Designing a nanobody against a Chloroflexota metallopeptidase

The target is a metallopeptidase family protein from a Chloroflexota bacterium, possibly one domain of it: MPLRLDRDEFEKMVSLALDELPDWVREHMNNVAVTLALWPSREQLDSVGARHRGSLLGLYEGIPLTRRGRGYYLTPPDRITLFQRPLERHAGSRSHLVELIRDTIVHEVAHHFGLSDDHLRELNR

The starting binder is a nanobody: DVQLVESGGGLVHPGGSLRLSCAASGRTSSIVQMGWFRQAPGKDREFVAAIIWLSDKTYYADSVQGRFTISRDNDKNSVYLQMNSLKPEDTAVYYCAALGRLPGSGAFEVEEYWGRGTQVTVSS

The predicted pose of the binder on its target:
Amino acid sequence: MPLRLDRDEFEKMVSLALDELPDWVREHMNNVAVTLALWPSREQLDSVGARHRGSLLGLYEGIPLTRRGRGYYLTPPDRITLFQRPLERHAGSRSHLVELIRDTIVHEVAHHFGLSDDHLRELNR
Amino acid sequence: DVQLVESGGGLVHPGGSLRLSCAASGRTSSIVQMGWFRQAPGKDREFVAAIIWLSDKTYYADSVQGRFTISRDNDKNSVYLQMNSLKPEDTAVYYCAALGRLPGSGAFEVEEYWGRGTQVTVSS
Repeated sequence: MPLRLDRDEFEKMVSLALDELPDWVREHMNNVAVTLALWPSREQLDSVGARHRGSLLGLYEGIPLTRRGRGYYLTPPDRITLFQRPLERHAGSRSHLVELIRDTIVHEVAHHFGLSDDHLRELNR
Repeated sequence: DVQLVESGGGLVHPGGSLRLSCAASGRTSSIVQMGWFRQAPGKDREFVAAIIWLSDKTYYADSVQGRFTISRDNDKNSVYLQMNSLKPEDTAVYYCAALGRLPGSGAFEVEEYWGRGTQVTVSS
């Protein structure tokens, strides 16, 4: 049976995953917010050409810093959205879910900052 | 695409041991985790064990914790399931599964790959 957590339980798993992020990931997340959704929206699926909503575990959404007046407004953070039902579908236990969430965040950060899969394996070992 | 081939199933008495193997081939650089599921007749497929490719961390269903061990070969894209202290309740078809990452900017999209399964029967 796939996991089916209520929102509060899922938030606890996300919090545990965030506490276990490697230092290099934390250093890249100074202006990155983590948001939660139950499922990806159609718009999110279309934006990345995803085949099925159950297959998209996370999505990094960044708005390029545009030329804005300095000192008069906050720079909006990039965000990583974690999709609860897809993540639960691919995890077999609560502890497995925590690691899958952690792995999703690590991959999103690494990919956004241009780290290769080989480089990622080296850094995350 | 990733192809998965299981081996090692069979018939064993209660208390016995079996070792399942699963070899992955094809687009193996995309693998993010591999694991084992099982399905007994008339029951839903259930999770058995997983290993995370990046961290080598392992996870087990409660029903097999302490009896089963998942491992991988560092030089190959293969995983193993060592099953000890087998019980009649462990009788099932065991499926190897892999989760592979699809290429894509800014997305963590995955695809599931499954083997054909191997029968494990625990009977006196």

Residues are numbered sequentially along each chain, without an antibody numbering scheme. All structures and binding outcomes here are computed predictions, not assay measurements.

The site combines helices bearing the target's H90, H96, E99 and H107 with a strand running from L57 to Y60. The binder's CDR3 loop makes backbone hydrogen bonds to that strand, while CDR2 lies against the helices. Each round mutates the reference, the best binder so far.

Round 1: what do L54M, S105A and E112R do?

Result: computed binding drops sharply. In CDR2, M54 trades leucine's contact with the target's R121 for N124. In CDR3, A105 loses serine's faint contacts, while R112 still hydrogen-bonds to the target's H90 despite the charge reversal. The binder's Q33 also loses its bond to the H90 backbone. No single cause stands out.

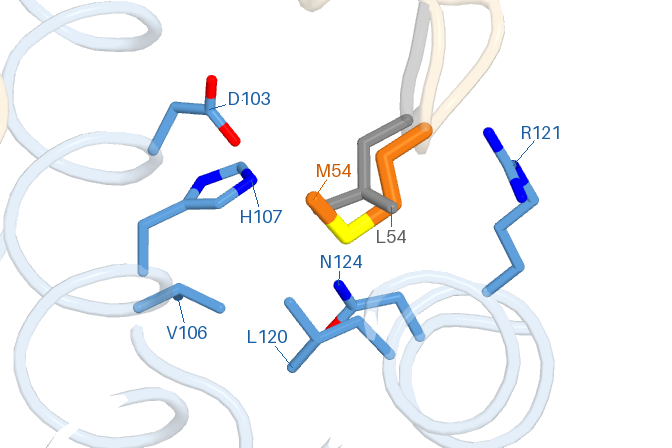
L54M near the target's H107, L120, R121 and N124, with the old side chain gray, the new one orange and target residues blue. Dashes in these pictures mark polar contacts in a single prediction; a bond that most other predictions lack is treated as absent in the text.

Round 2: how about Y59T, S105R and F108I?

Result: computed binding goes up, and this becomes the reference. I108 in CDR3 gives up packing against the target's G58 but keeps its backbone bonds and its contacts with L57, T104, H107 and E108. T59 in CDR2 lets go of the target's E99, and R105 only grazes V48. Smaller side chains may let the binder settle closer: its F47, A50 and I52 gain contacts with the target's S93, H96 and D103 respectively, though its S55 loses a bond to E99.

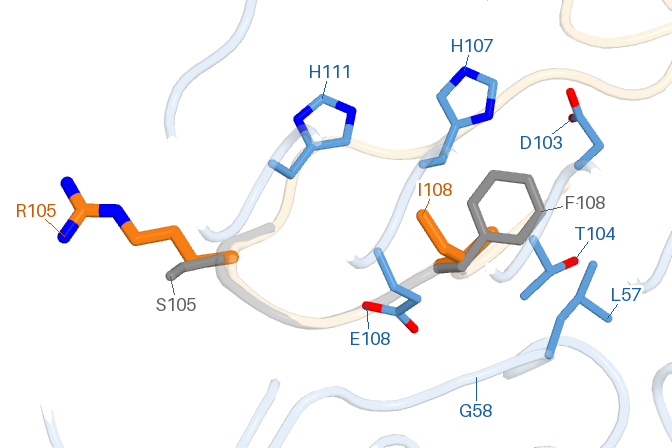
F108I and S105R with the target's L57, G58, T104, H107 and E108.

Round 3: what happens with T59N and E112N?

Result: computed binding falls steeply, and no reliable pose emerges. T59 had rested on the target's S95 and H96, and E112 had hydrogen-bonded to H90. Asparagine lacks threonine's methyl group and glutamate's reach and charge, and either difference could matter.

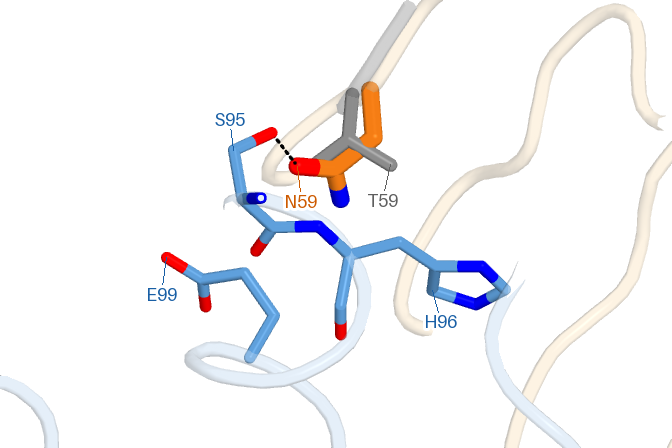
T59N beside the target's S95, H96 and E99.

Round 4: where do Q33K, G106V and I108V lead?

Result: computed binding goes far down. K33 in CDR1 swaps a hydrogen bond with the target's H96 for bonds to the H90 and A91 backbone. V106 adds packing on the target's L59, but the shorter V108 no longer reaches H107. Despite new polar contacts elsewhere, the binder's F47 and A50 lose their packing around the target's G92, S93 and H96, suggesting a poorer fit.

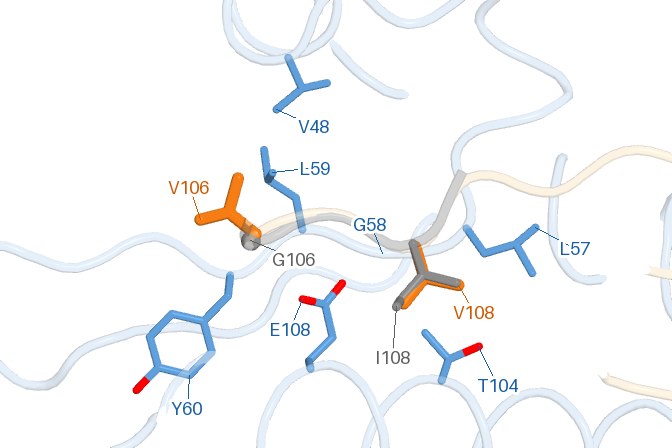
I108V and G106V along the target's L57 to Y60 strand.

Round 5: what comes of D56N, L99F and G106Q?

Result: there is a large fall in computed binding. The binder's position 56 has no steady contact either way, F99 packs on the target's H90 as leucine did, and Q106 keeps the backbone bond to Y60. The binder's E109 even gains a bond to the target's S55. These contacts do not explain the loss.

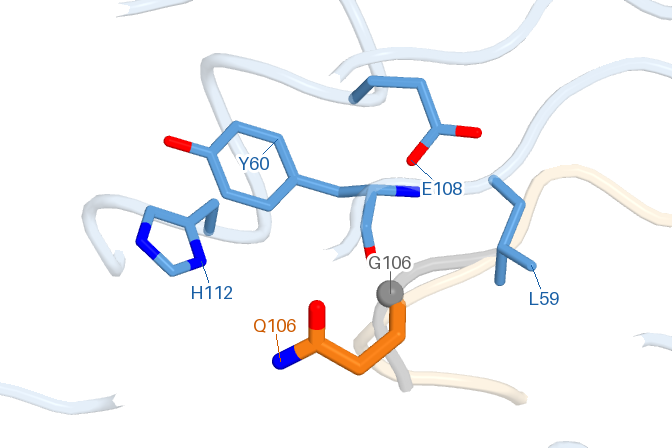
G106Q near the target's L59, Y60 and E108.

Round 6: what about Q33N, I52M and D56G?

Result: computed binding rises, giving a new reference. The shorter N33 still hydrogen-bonds to the target's H96, and M52 in CDR2 packs on E99 and D103 as isoleucine did. G56 stays out of contact, while the binder's L99 gains the target's L100. Removing aspartate's charge near an acidic helix might help, but the three effects cannot be separated.

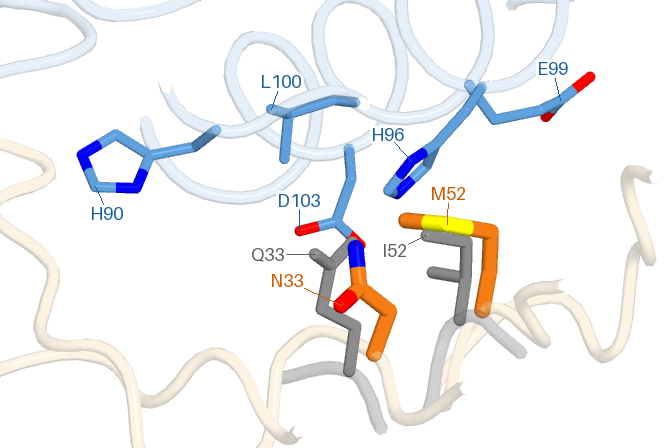
I52M and Q33N with the target's H96, E99 and D103.

Round 7: how do T59V and G106R fare?

Result: computed binding holds about level, so the reference stays. V59, similar in shape to threonine, keeps the target's S95 and H96. R106 adds hydrogen bonds to the target's S47 and Y60 and packs on L59, while the binder's M52 loses D103. Added contacts need not bring a net gain.

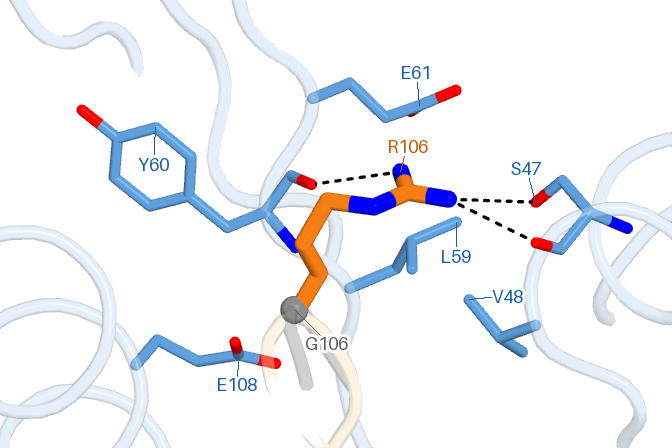
G106R with the target's S47, L59 and Y60.

Round 8: what follows from G100L and G104V?

Result: computed binding goes up, and both CDR3 mutations join the reference. V104 makes a hydrophobic contact with the target's V48 that glycine lacked. L100 has no steady contact, though replacing glycines may also stiffen the loop.

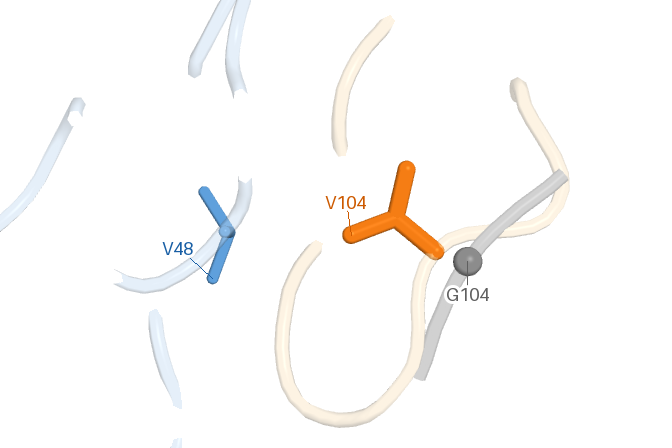
G104V beside the target's V48.

Round 9: what is the effect of L54I, L99Y and I108Y?

Result: computed binding plunges, leaving the pose uncertain. L54 had packed among the target's H107, L120, R121 and N124, L99 on H90, and I108 between strand and helix. Different branching at 54 or bulky, polar-tipped tyrosines could disturb those fits.

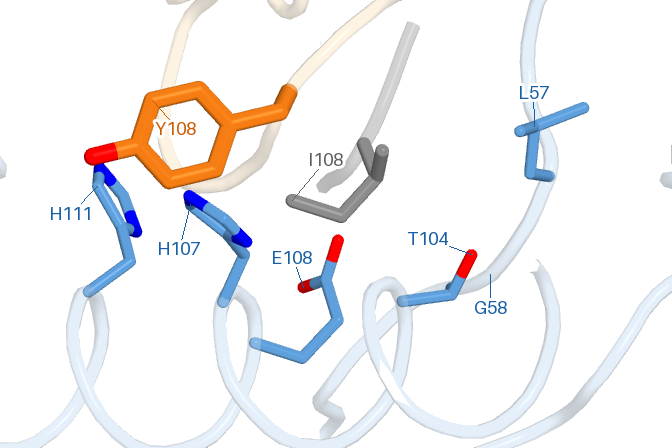
I108Y among the target's L57, G58, T104 and H107.

Round 10: how does the binder take N33R, S55G and E109D?

Result: computed binding is much lower, with no dependable placement. Arginine is far longer than the N33 that bonded to the target's H96, and aspartate shortens the side chain that lay on the target's A50 and S55. The binder's S55 had only brushed R102, but glycine could loosen CDR2.

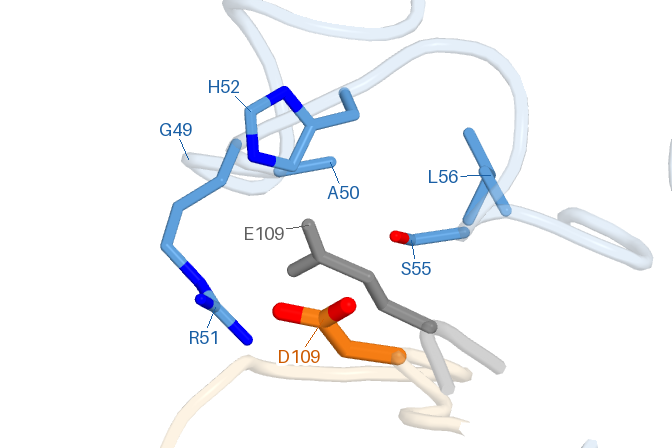
E109D near the target's A50 and S55.

Round 11: what do K57H, V110Y and E112L bring?

Result: down goes computed binding, by a wide margin, and the pose is unresolved. The binder's K57 had lain against the target's acidic E99, V110 against S55, L57 and H90, and E112 against H90. Tyrosine may crowd that space, and leucine cannot make glutamate's hydrogen bond.

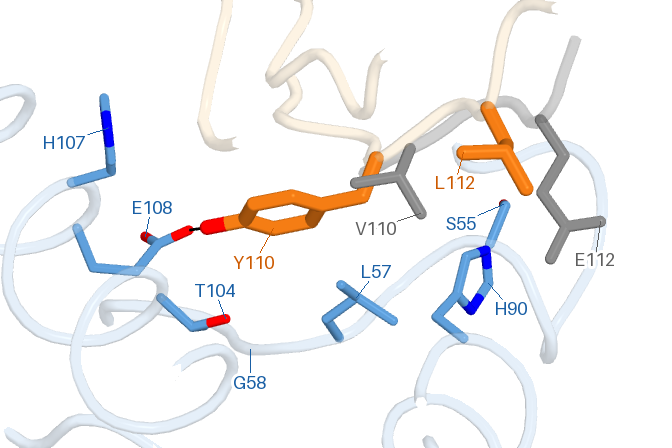
V110Y and E112L with the target's S55, L57 and H90.

Round 12: what happens with L54S, G106Y and E109Y?

Result: computed binding drops heavily, without a trustworthy pose. Serine removes most of the side chain that packed around the target's L120. The tyrosines add bulk where the binder met the target's Y60, A50 and S55, which may strain CDR3.

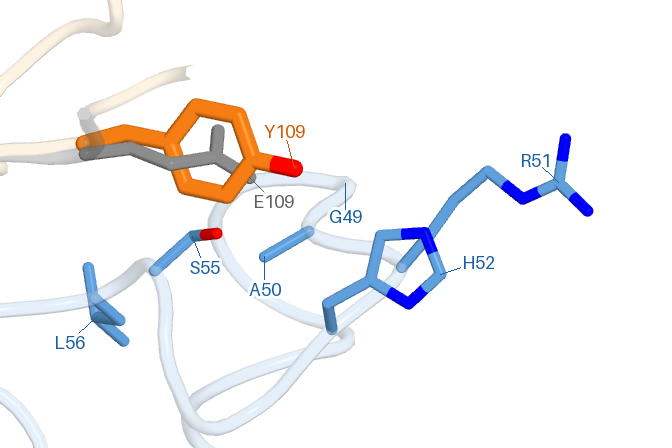
E109Y near the target's A50, R51 and S55.

Round 13: how about M52W, G106F and V110L?

Result: computed binding goes down a long way, and the binder's position is unclear. Each mutation enlarges a residue already touching the target: 52 at E99 and D103, 106 at Y60, and 110 at S55, L57 and H90. Crowding is plausible, although 106 accommodated arginine earlier.

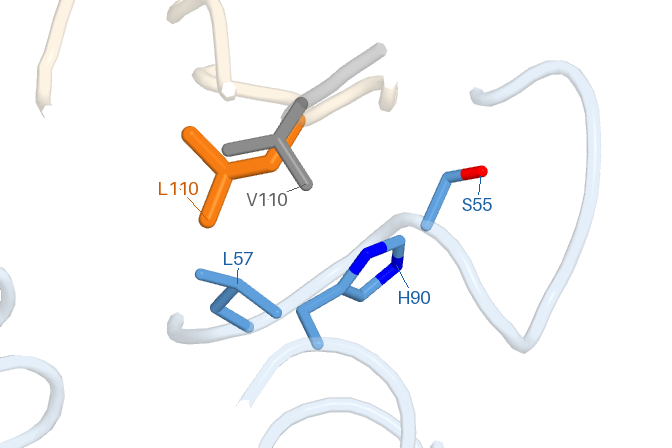
V110L overlaid on the reference pose, with the target's S55, L57 and H90.

Round 14: where do S30I and L54K take the design?

Result: the loss in computed binding is large, and no convincing pose forms. S30 in CDR1 had only skimmed the target's D117. Lysine puts a positive charge where leucine packed beside the target's L120 and R121, a likely mismatch, though I30 may contribute.

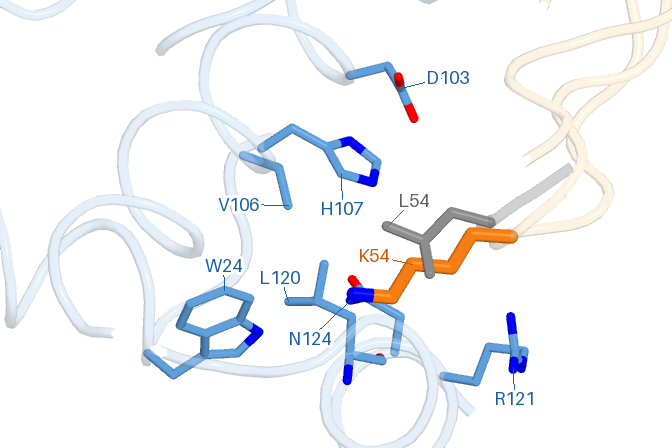
L54K overlaid on the reference pose, near the target's H107, L120, R121 and N124.

Round 15: what do T59Y, I108F and E109L do?

Result: computed binding sinks substantially. The restored Y59 and F108 regain the target's E99 and G58 respectively, and L109 adds L56. However, F108 no longer packs on the target's E108, and the binder's F47 and A50 lose H96. This echoes round 2 in reverse, suggesting that the aromatics hold the binder away, although E109L clouds the comparison.

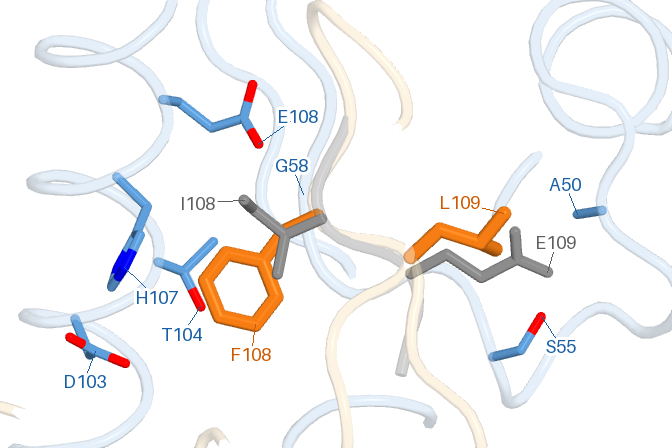
I108F and E109L with the target's A50, S55, G58, T104 and H107.

Round 16: what comes of L99Y, A107N and E109R?

Result: computed binding falls far, and the pose cannot be trusted. Tyrosine adds bulk at the target's H90, asparagine brings polarity where alanine touched V48 and L59, and arginine reverses a charge near A50 and S55. Any could be responsible.

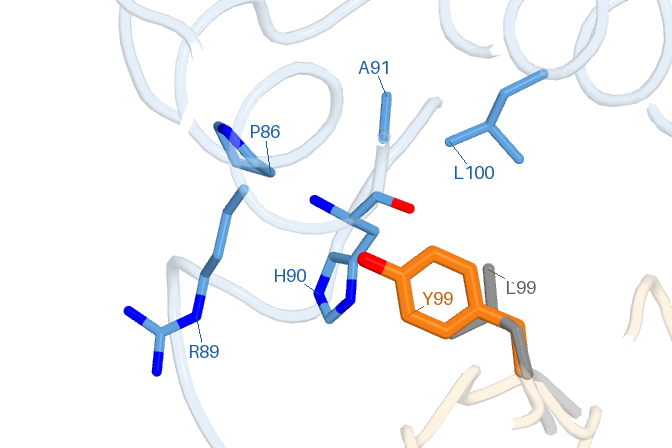
L99Y overlaid on the reference pose, near the target's R89, H90 and L100.

The best design is the reference from round 8, carrying Q33N, I52M, D56G, Y59T, G100L, G104V, S105R and F108I. Its computed binding is far above the start, and its interface is confidently predicted.

Its sequence is: DVQLVESGGGLVHPGGSLRLSCAASGRTSSIVNMGWFRQAPGKDREFVAAIMWLSGKTTYADSVQGRFTISRDNDKNSVYLQMNSLKPEDTAVYYCAALLRLPVRGAIEVEEYWGRGTQVTVSS

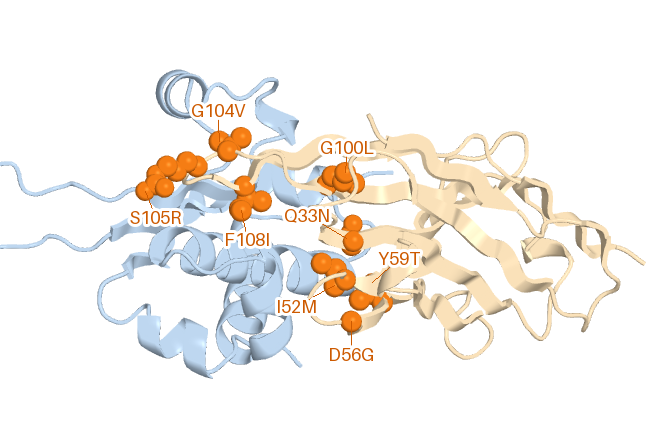
The final complex, with the target pale blue, the binder pale orange and the changed side chains as orange spheres.

What does this target want? The predictions favor a CDR3 whose backbone at 106, 108 and 110 bonds to the target's S55 to Y60 stretch. They favor compact hydrophobic side chains: the binder's I108 between the target's L57 and H107, V110 and L99 at H90, and V104 and A107 at V48. Along the target's helices, they favor the binder's L54 by L120, M52 and K57 at E99, and a small branched residue at 59 which, with F47 and A50, covers H96. Polar anchors run from the binder's N33, R101 and E112 to the target's H96, D117 and H90 respectively.

The predictions argue against aromatics at the binder's 59, 99, 108 and 110, and against replacing its L54, E109 or E112. Since mutations always came in groups, these preferences remain inferences about each position.